Client: The target is a DUF596 domain-containing protein from Moraxella: MKQIELIIHTFLNRHFASELYFLWDDVWAVSENLIQPPCEEIIYDNETAFFLALELLFAQNYCRLITNDGNKEIDDEIAKMDAKQACQLLKDVWIGEEAMNKLDEENQYVGWWFRILCPYNIVHRYVDEDGEERWVLN

The starting nanobody is: EVQLVESGGGLVQPGGSLTLSCAASGFTFSRYAMAWYRQAPGKKRELVAGINIGSITVYMDSVKGRFTISRDNAKNSVYLQMNSLRAEDTAVYYCAAYSSTGGLKEYWGQGTLVTVSS

Co-folded model of the target and the binder:
């Protein structure tokens, strides 16, 4: 199994509509087990693995980027973007693993940047019994 | 110039309630995440609660269910409703603002004292 496939499978098998932070957490969880489990195409840089997984989630229509403040103008523009363009919005505000870890230590709160500072989150595609598509944040 | 001005601190009995306010000026308030921190004598400053630009909130475990952070973008203000106060909540409470764009810029208020005592 490819490392990226394990990350995506782990993330999508969390509780329904997991927030963006938990994709980062799953990248870390998979990378910490790389010595034991046989994975193919290993990516050692956690940020590279995170953005590749995120791009695939967008490209395969599992998730979509949204603004945390409900900015309709920006959300409408994001809805027109391809997966690479949407990932670039998050990359433009990304502070790096070292800075994120420092914030967590300083605040005694895991995921501080993702949960409080990041202007974006993701919504998950849900198709109901009638085949109607909905995008949920939970 | 950026200013954060806390108010609402005071002396209160255990089990009582207080509402802290933080009035902000000098920046586009709706574009900033806000947080309350506290510092008790002889202790490190610690996070109490945070609220992002979309009003998603986080709380430290010891205040969860007792404290509520909220924001009013029309009034450029963030609030901390503190209920069921305990002696260990005694501290100076600080308002902080964080930019969500262009790097990690943080601004701090001067603090307001909360004393919980019989």
């Amino acid at each position: 199994m490819k490392q990226i496939e394990l990350i995506i499978h782990t993330f999508l098998n969390r509780h329904f509509a997991s927030e963006l932070y938990f994709l980062w957490d799953d990248v870390w969880a998979v990378s910490e087990n790389l010595i034991q489990p046989p994975c193919e195409e290993i990516i050692y840089d956690n940020e590279t693995a995170f953005f590749l997984a995120l791009e695939l989630l967008f490209a395969q229509n599992y998730c979509r980027l949204i603004t945390n403040d409900g900015n309709k103008e920006i959300d409408d523009e994001i809805a027109k973007m391809d997966a690479k363009q949407a990932c670039q919005l998050l990359k433009d505000v990304w502070i790096g693993e070292e800075a994120m870890n420092k914030l967590d230590e300083e605040n005694q709160y895991v995921g501080w940047w993702f949960r409080i500072l990041c202007p974006y989150n993701i919504v998950h595609r849900y198709v109901d019994e009638d085949g109607e598509e909905r995008w949920v944040l939970n | 110039e950026v200013q954060l001005v806390e108010s609402g601190g005071g002396l209160v009995q255990p089990g009582g309630s207080l509402t802290l306010s933080c009035a902000a000026s000098g920046f586009t308030f709706s574009r900033y995440a806000m947080a309350w921190y506290r510092q008790a004598p002889g202790k490190k400053r610690e996070l109490v609660a945070g609220i992002n630009i979309g009003s998603i909130t986080v709380y430290m475990d010891s205040v969860k269910g007792r404290f509520t952070i909220s924001r009013d973008n029309a009034k450029n203000s963030v609030y901390l409703q503190m209920n069921s106060l305990r002696a260990e909540d005694t501290a100076v409470y600080y308002c902080a603002a964080y930019s969500s764009t262009g790097g990690l810029k943080e601004y701090w208020g001067q603090g307001t004292l909360v004393t919980v005592s019989s």

Consultant: All structures here, and all verdicts on whether binding rises, falls or holds, are computed rather than measured.

Client: The first trial is N52->D, numbering sequentially along each chain. The binder's N52, in CDR2, hydrogen-bonds to the backbone of target R115 and rests against target I116. Is the nanobody a worse binder after this mutation?

Consultant: Yes, it is predicted to bind worse than the start, and no reliable bound arrangement emerges. Asparagine can donate a hydrogen bond to a backbone carbonyl. Aspartate has nearly the same shape but lacks the donor and adds a charge, which may explain the loss.

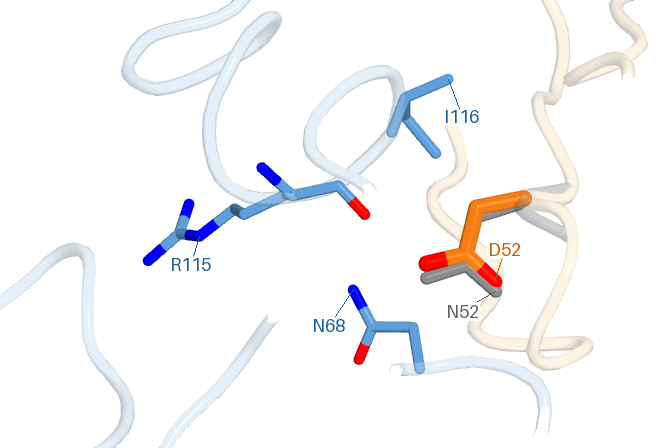
N52->D overlaid on the earlier pose, with the old side chain gray, the new one orange, and target N68, R115 and I116 blue. Each close-up shows one of several predicted models, with close polar atoms joined by dashes; the text follows the consensus of the predictions, so the two can differ.

Client: G54, also in CDR2, just grazes the target's loop residues N68 and D69. Is the G54->F variant worse at binding than the running best?

Consultant: Yes, it is predicted to be worse, and its placement on the target is uncertain. There may be no room for a ring, or the binder's loop may need a backbone shape that glycine adopts most easily.

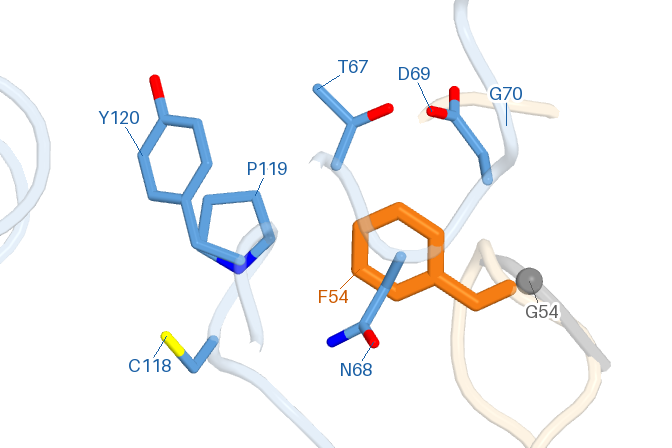
G54->F overlaid on the earlier pose, near target residues including N68, D69, P119 and Y120.

Client: T101, in CDR3, has no consistent contact with the target. Does T101->F undermine what the running best already does well?

Consultant: No, it builds on it, with a large predicted gain. F101 lies against V93 in a target helix. The larger, hydrophobic ring probably covers nonpolar surface that threonine cannot reach. This variant becomes the running best.

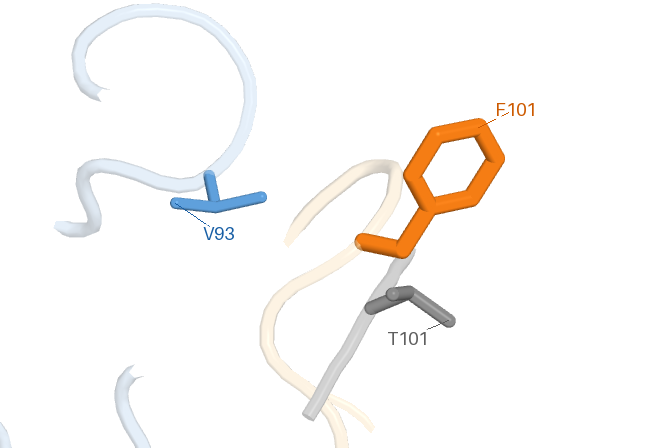
T101->F with target V93.

Client: In that design, CDR3's L104 lightly brushes target I95, L103 and L117. Predict the consequence of L104->Y for target engagement.

Consultant: Probably weaker engagement, so leucine stays. Tyrosine sits more fully against all three target residues, so the contacts do not explain the decline. Its bulk or its hydroxyl may be awkward in this aliphatic patch.

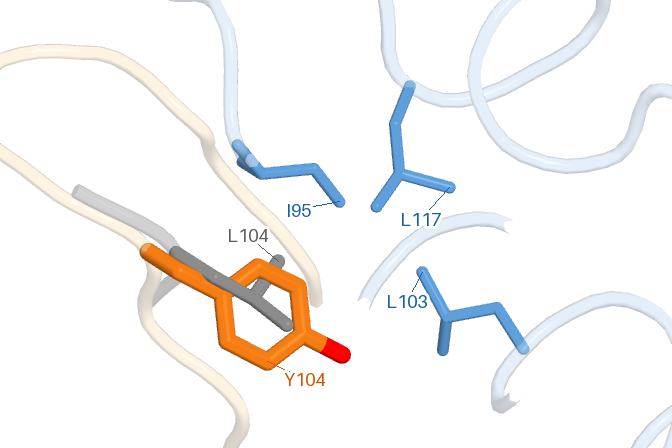
L104->Y with target I95, L103 and L117.

Client: A35, in CDR1, sits against W112 in a target helix. Is the nanobody a worse binder after A35->I?

Consultant: No, it is predicted to bind about the same. I35 still meets W112. Elsewhere, binder S100 gains a hydrogen bond to the backbone of target L117 and contact with P119, and binder L104 settles against target I95, while binder Y37 loses its packing against target N107. The position seems to tolerate a larger aliphatic group without profiting from it, and A35 is kept.

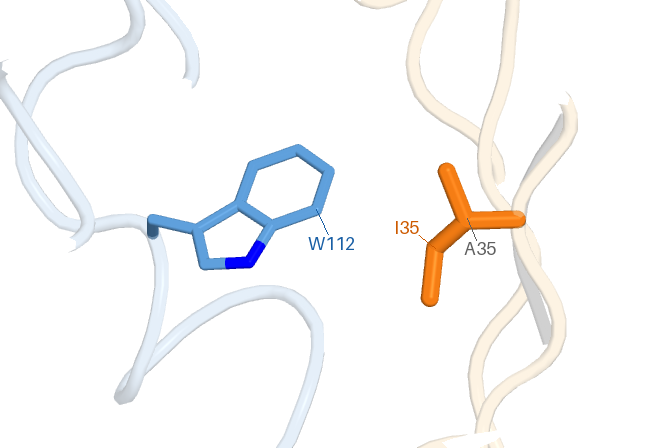
A35->I with target W112.

Client: Back to the binder's N52, with its bond to the target's R115 backbone and its contact with I116. Is the N52->Q variant worse at binding than the running best?

Consultant: Yes, far worse in the prediction, with no trustworthy binding mode. Glutamine keeps the amide but holds it one carbon farther out, which suggests that reach matters as much as hydrogen-bonding chemistry.

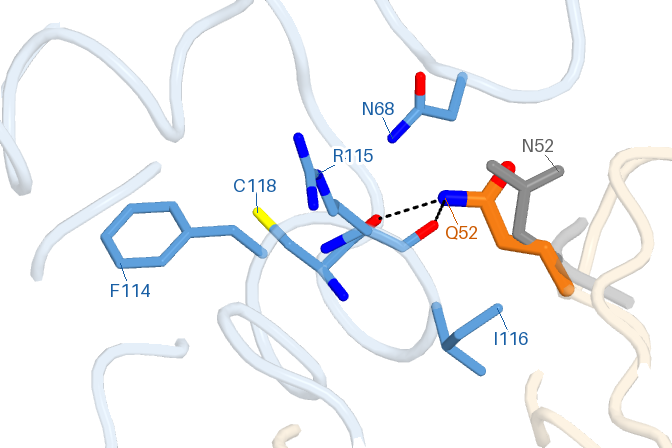
N52->Q with target N68, F114, R115, I116 and C118.

Client: The binder's L104 has only glancing contact with target I95, L103 and L117. Does L104->R undermine the running best?

Consultant: Yes, it is expected to weaken binding. Arginine finds no lasting target contact, probably because these nonpolar residues offer its charge no partner. Binder S100 gains its bond to the target's L117 backbone and its contact with P119, but that does not rescue the variant.

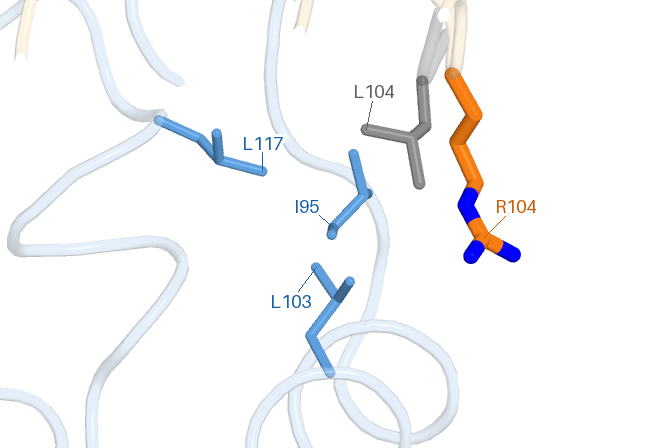
L104->R with target I95, L103 and L117.

Client: A33, in CDR1, nestles against the target's helical residues I116 and L117. What do you predict for engagement after A33->F?

Consultant: Probably weaker engagement. F33 keeps both contacts and also reaches target W112, but other binder residues lose their packing: A35 against W112, Y37 against N107, and V58 against I116. The ring may act as a wedge, gaining a contact of its own while holding the surrounding surfaces apart.

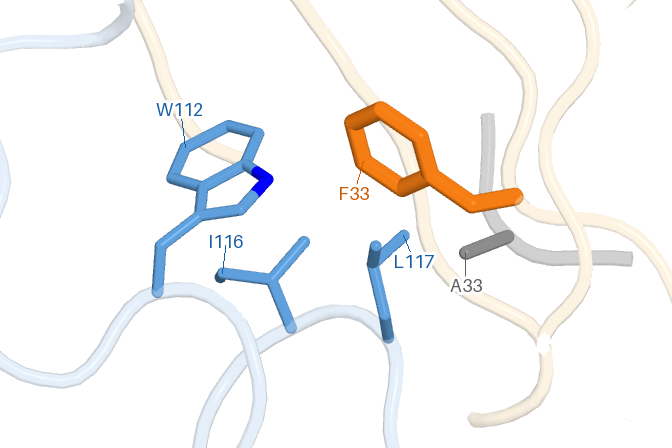
A33->F with target W112, I116 and L117.

Client: I53, in CDR2, lies against the target's loop residues D69 and P119. Is the nanobody a worse binder after I53->K?

Consultant: Yes, it is predicted to bind far worse, and it has no dependable position on the target. Lysine might look like a partner for D69, but a nearby acid does not guarantee a useful salt bridge. Isoleucine's branched, nonpolar shape against P119 is likely worth more.

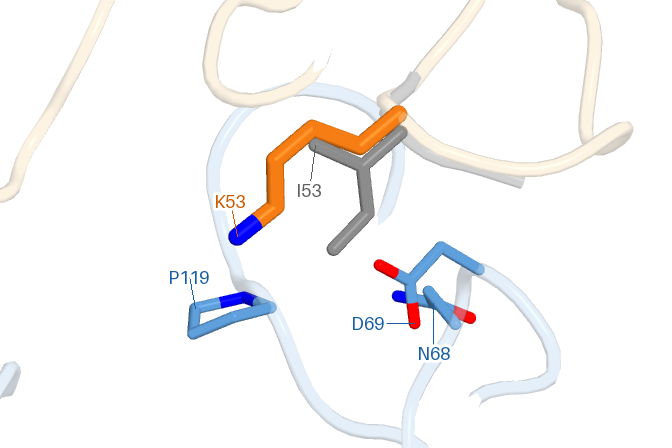
I53->K with target N68, D69 and P119.

Client: N52->P replaces the binder amide that bonds to the target's R115 backbone beside I116. Is this variant worse at binding than the running best?

Consultant: Yes, the computed loss is large, and the bound geometry is unresolved. Proline cannot donate that hydrogen bond, and its ring restricts the backbone, so it may distort CDR2 as well.

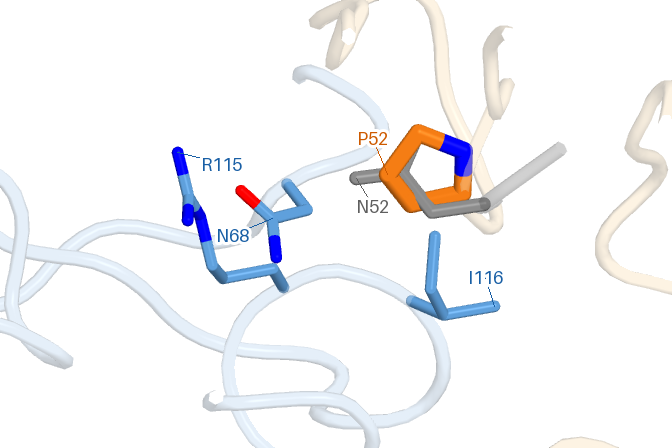
N52->P with target N68, R115 and I116.

Client: The binder's G54 skims target N68 and D69. Does G54->S undermine what the running best does well?

Consultant: Yes, it is predicted to undermine it severely, leaving no convincing complex. Since small, polar serine loses as well as phenylalanine, the trouble probably goes beyond a bulky ring. Either a very close approach to the target or a need for glycine's backbone freedom would fit both results.

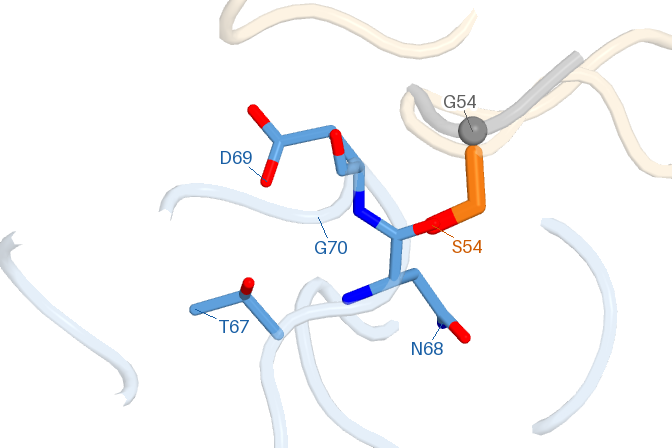
G54->S overlaid on the earlier pose, with target T67, N68, D69 and G70.

Client: Consider N52->T, at the binder position that touches target I116 and bonds to the R115 backbone. Predict the consequence for engagement.

Consultant: Probably much weaker engagement, with no well-defined pose. Threonine can donate a hydrogen bond, but its short, branched side chain may not put the donor in the same place. Together with aspartate, glutamine and proline, it points to a need for both the length and the amide of asparagine.

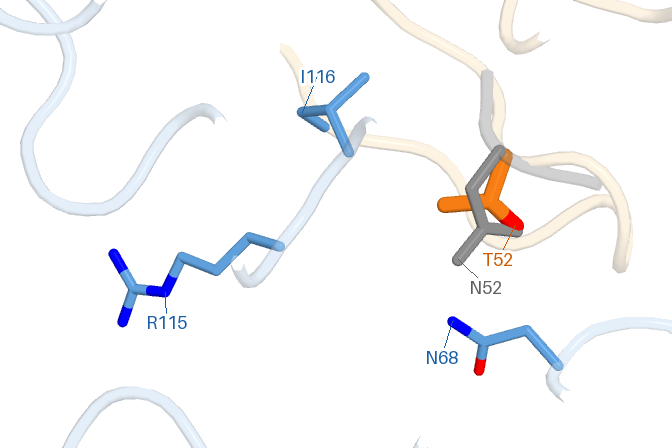
N52->T with target N68, R115 and I116.

Client: The binder's F101 rests on target V93. Is the nanobody a worse binder after F101->M?

Consultant: Yes, modelled binding is worse, so F101 stays. Methionine makes only faint contact with V93. It is hydrophobic too, so the advantage of phenylalanine plausibly comes from its broad, rigid face.

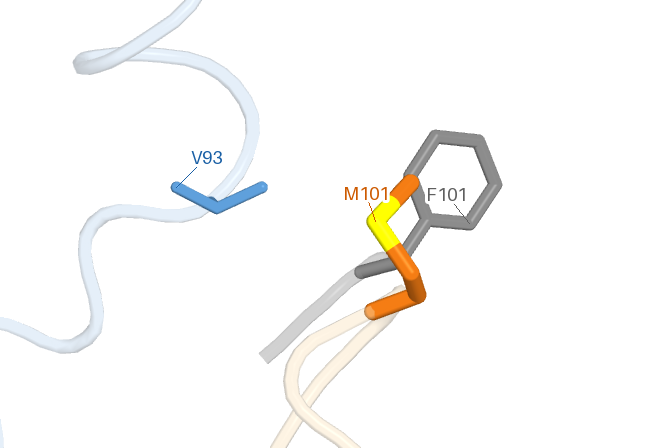
F101->M with target V93.

Client: The binder's A33 sits against target I116 and L117. Is the A33->D variant worse at binding than the running best?

Consultant: Yes, it is predicted to be far worse, and it cannot be placed with confidence. Pressing a carboxylate against two nonpolar side chains would strip away its water with little in return. Taken with the phenylalanine result, this suggests a site that prefers something both small and nonpolar.

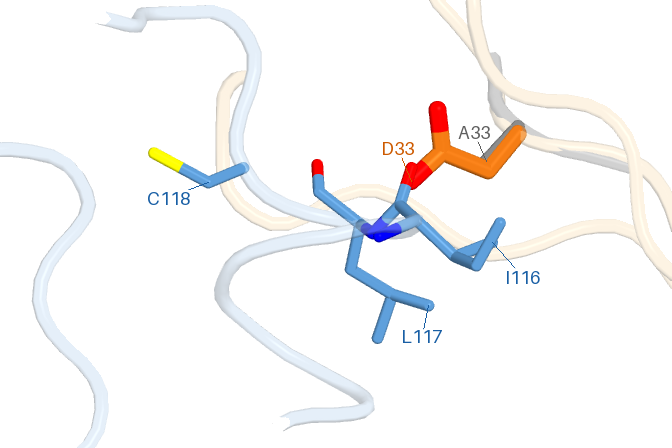
A33->D overlaid on the earlier pose, with target I116, L117 and C118.

Client: S99, in CDR3, makes no sustained contact with the target. Does S99->D undermine the running best?

Consultant: No, it is predicted to build on it, and D99 joins F101 in the new running best. Aspartate makes no sustained contact either. Its neighbour S100 gains a hydrogen bond to the target's L117 backbone and packing against P119, so D99 may help shape CDR3. However, those contacts also appear with A35->I and L104->R, which bring no gain, so they cannot be the whole explanation.

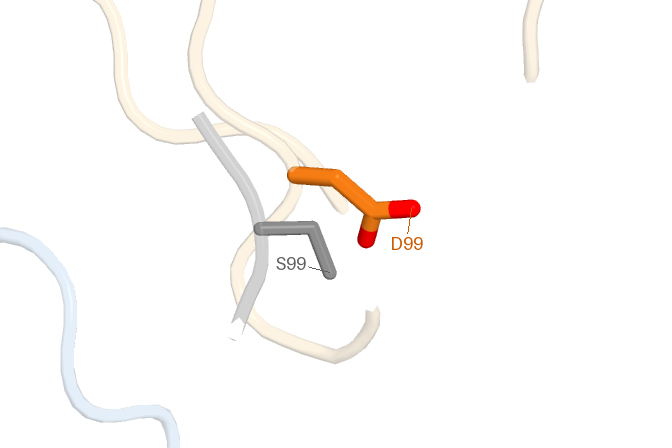
S99->D, with no target residue near enough to be drawn.

Client: G50, in CDR2, makes marginal contact with target W112 and I116. What consequence do you predict for G50->Y?

Consultant: Probably much weaker engagement, with no credible docked arrangement. The absence of a side chain may be what lets W112 and I116 come close to the binder, and tyrosine would crowd that space. Glycine is retained.

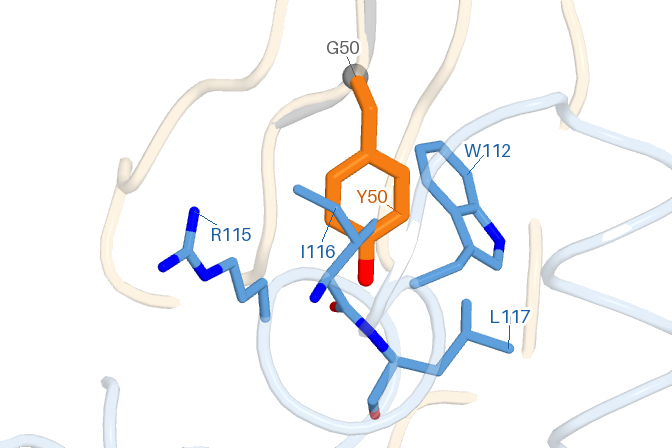
G50->Y overlaid on the earlier pose, with target W112, R115, I116 and L117.

Client: The binder's S100 now hydrogen-bonds to the backbone of target L117 and leans on P119. Is the nanobody a worse binder after S100->V than the running best is?

Consultant: No, it is predicted to bind better, and the mutation is carried forward. Valine gives up the hydrogen bond but fits against both L117 and P119. Binder V58 gains contact with target R115, while binder L104 gains target L117 and loses L103. Covering this nonpolar surface seems to be worth more than serine's bond, which has to compete with water.

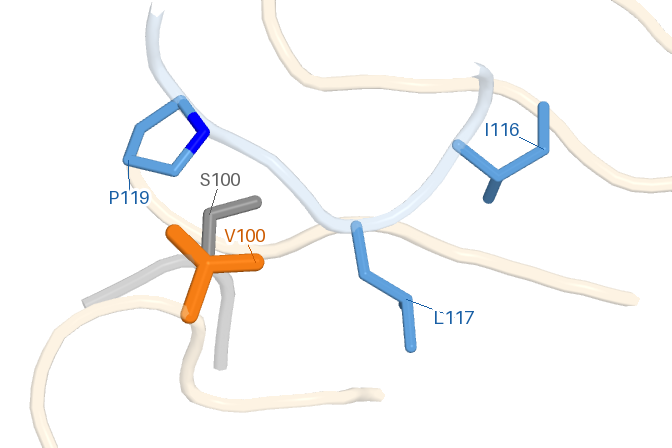
S100->V with target I116, L117 and P119.

Client: Which design is best overall?

Consultant: The one carrying S99->D/S100->V/T101->F, which has a confidently modelled interface and is predicted to bind far better than the start. Its sequence is: EVQLVESGGGLVQPGGSLTLSCAASGFTFSRYAMAWYRQAPGKKRELVAGINIGSITVYMDSVKGRFTISRDNAKNSVYLQMNSLRAEDTAVYYCAAYDVFGGLKEYWGQGTLVTVSS

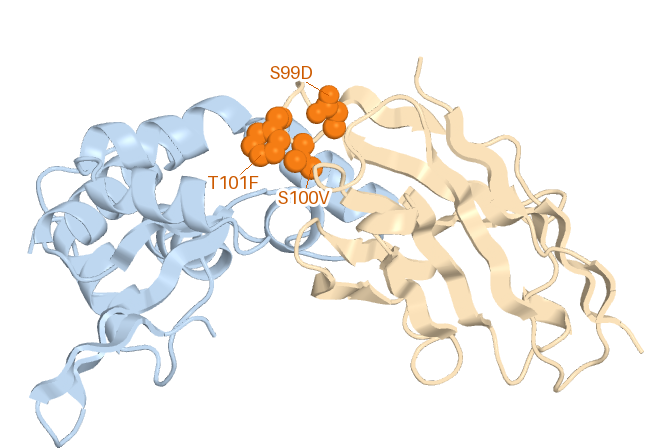
The whole final complex, with the target pale blue, the binder pale orange, and the side chains of S99->D/S100->V/T101->F as orange spheres.

Client: What does this target want from a binder?

Consultant: The predictions favor close, mostly nonpolar coverage of the target's W112, I116, L117 and P119, with a few well-placed hydrogen bonds. In the final complex, binder N52 bonds to the R115 backbone, the backbone of binder T57 bonds to R115, and framework Y37 bonds to target N107. The binder's L47, I56, V58 and Y98 add packing, though like Y37 and T57 they are not varied in these trials.

In CDR1 and CDR2, the predictions favor asparagine at 52, a branched hydrophobe at 53, glycine at 50 and 54, and a small nonpolar residue at 33, while 35 accepts alanine or isoleucine. In CDR3, they favor aspartate at 99, probably for an indirect reason, valine at 100, leucine at 104 and phenylalanine at 101. That ring meets target V93 in earlier models and P119 in the final one, so its exact partner is less certain than its benefit.

They argue against the charges tried at binder positions 33, 53 and 104, against aromatic rings at 33, 50, 54 and 104, and against even conservative replacements for N52 or G54.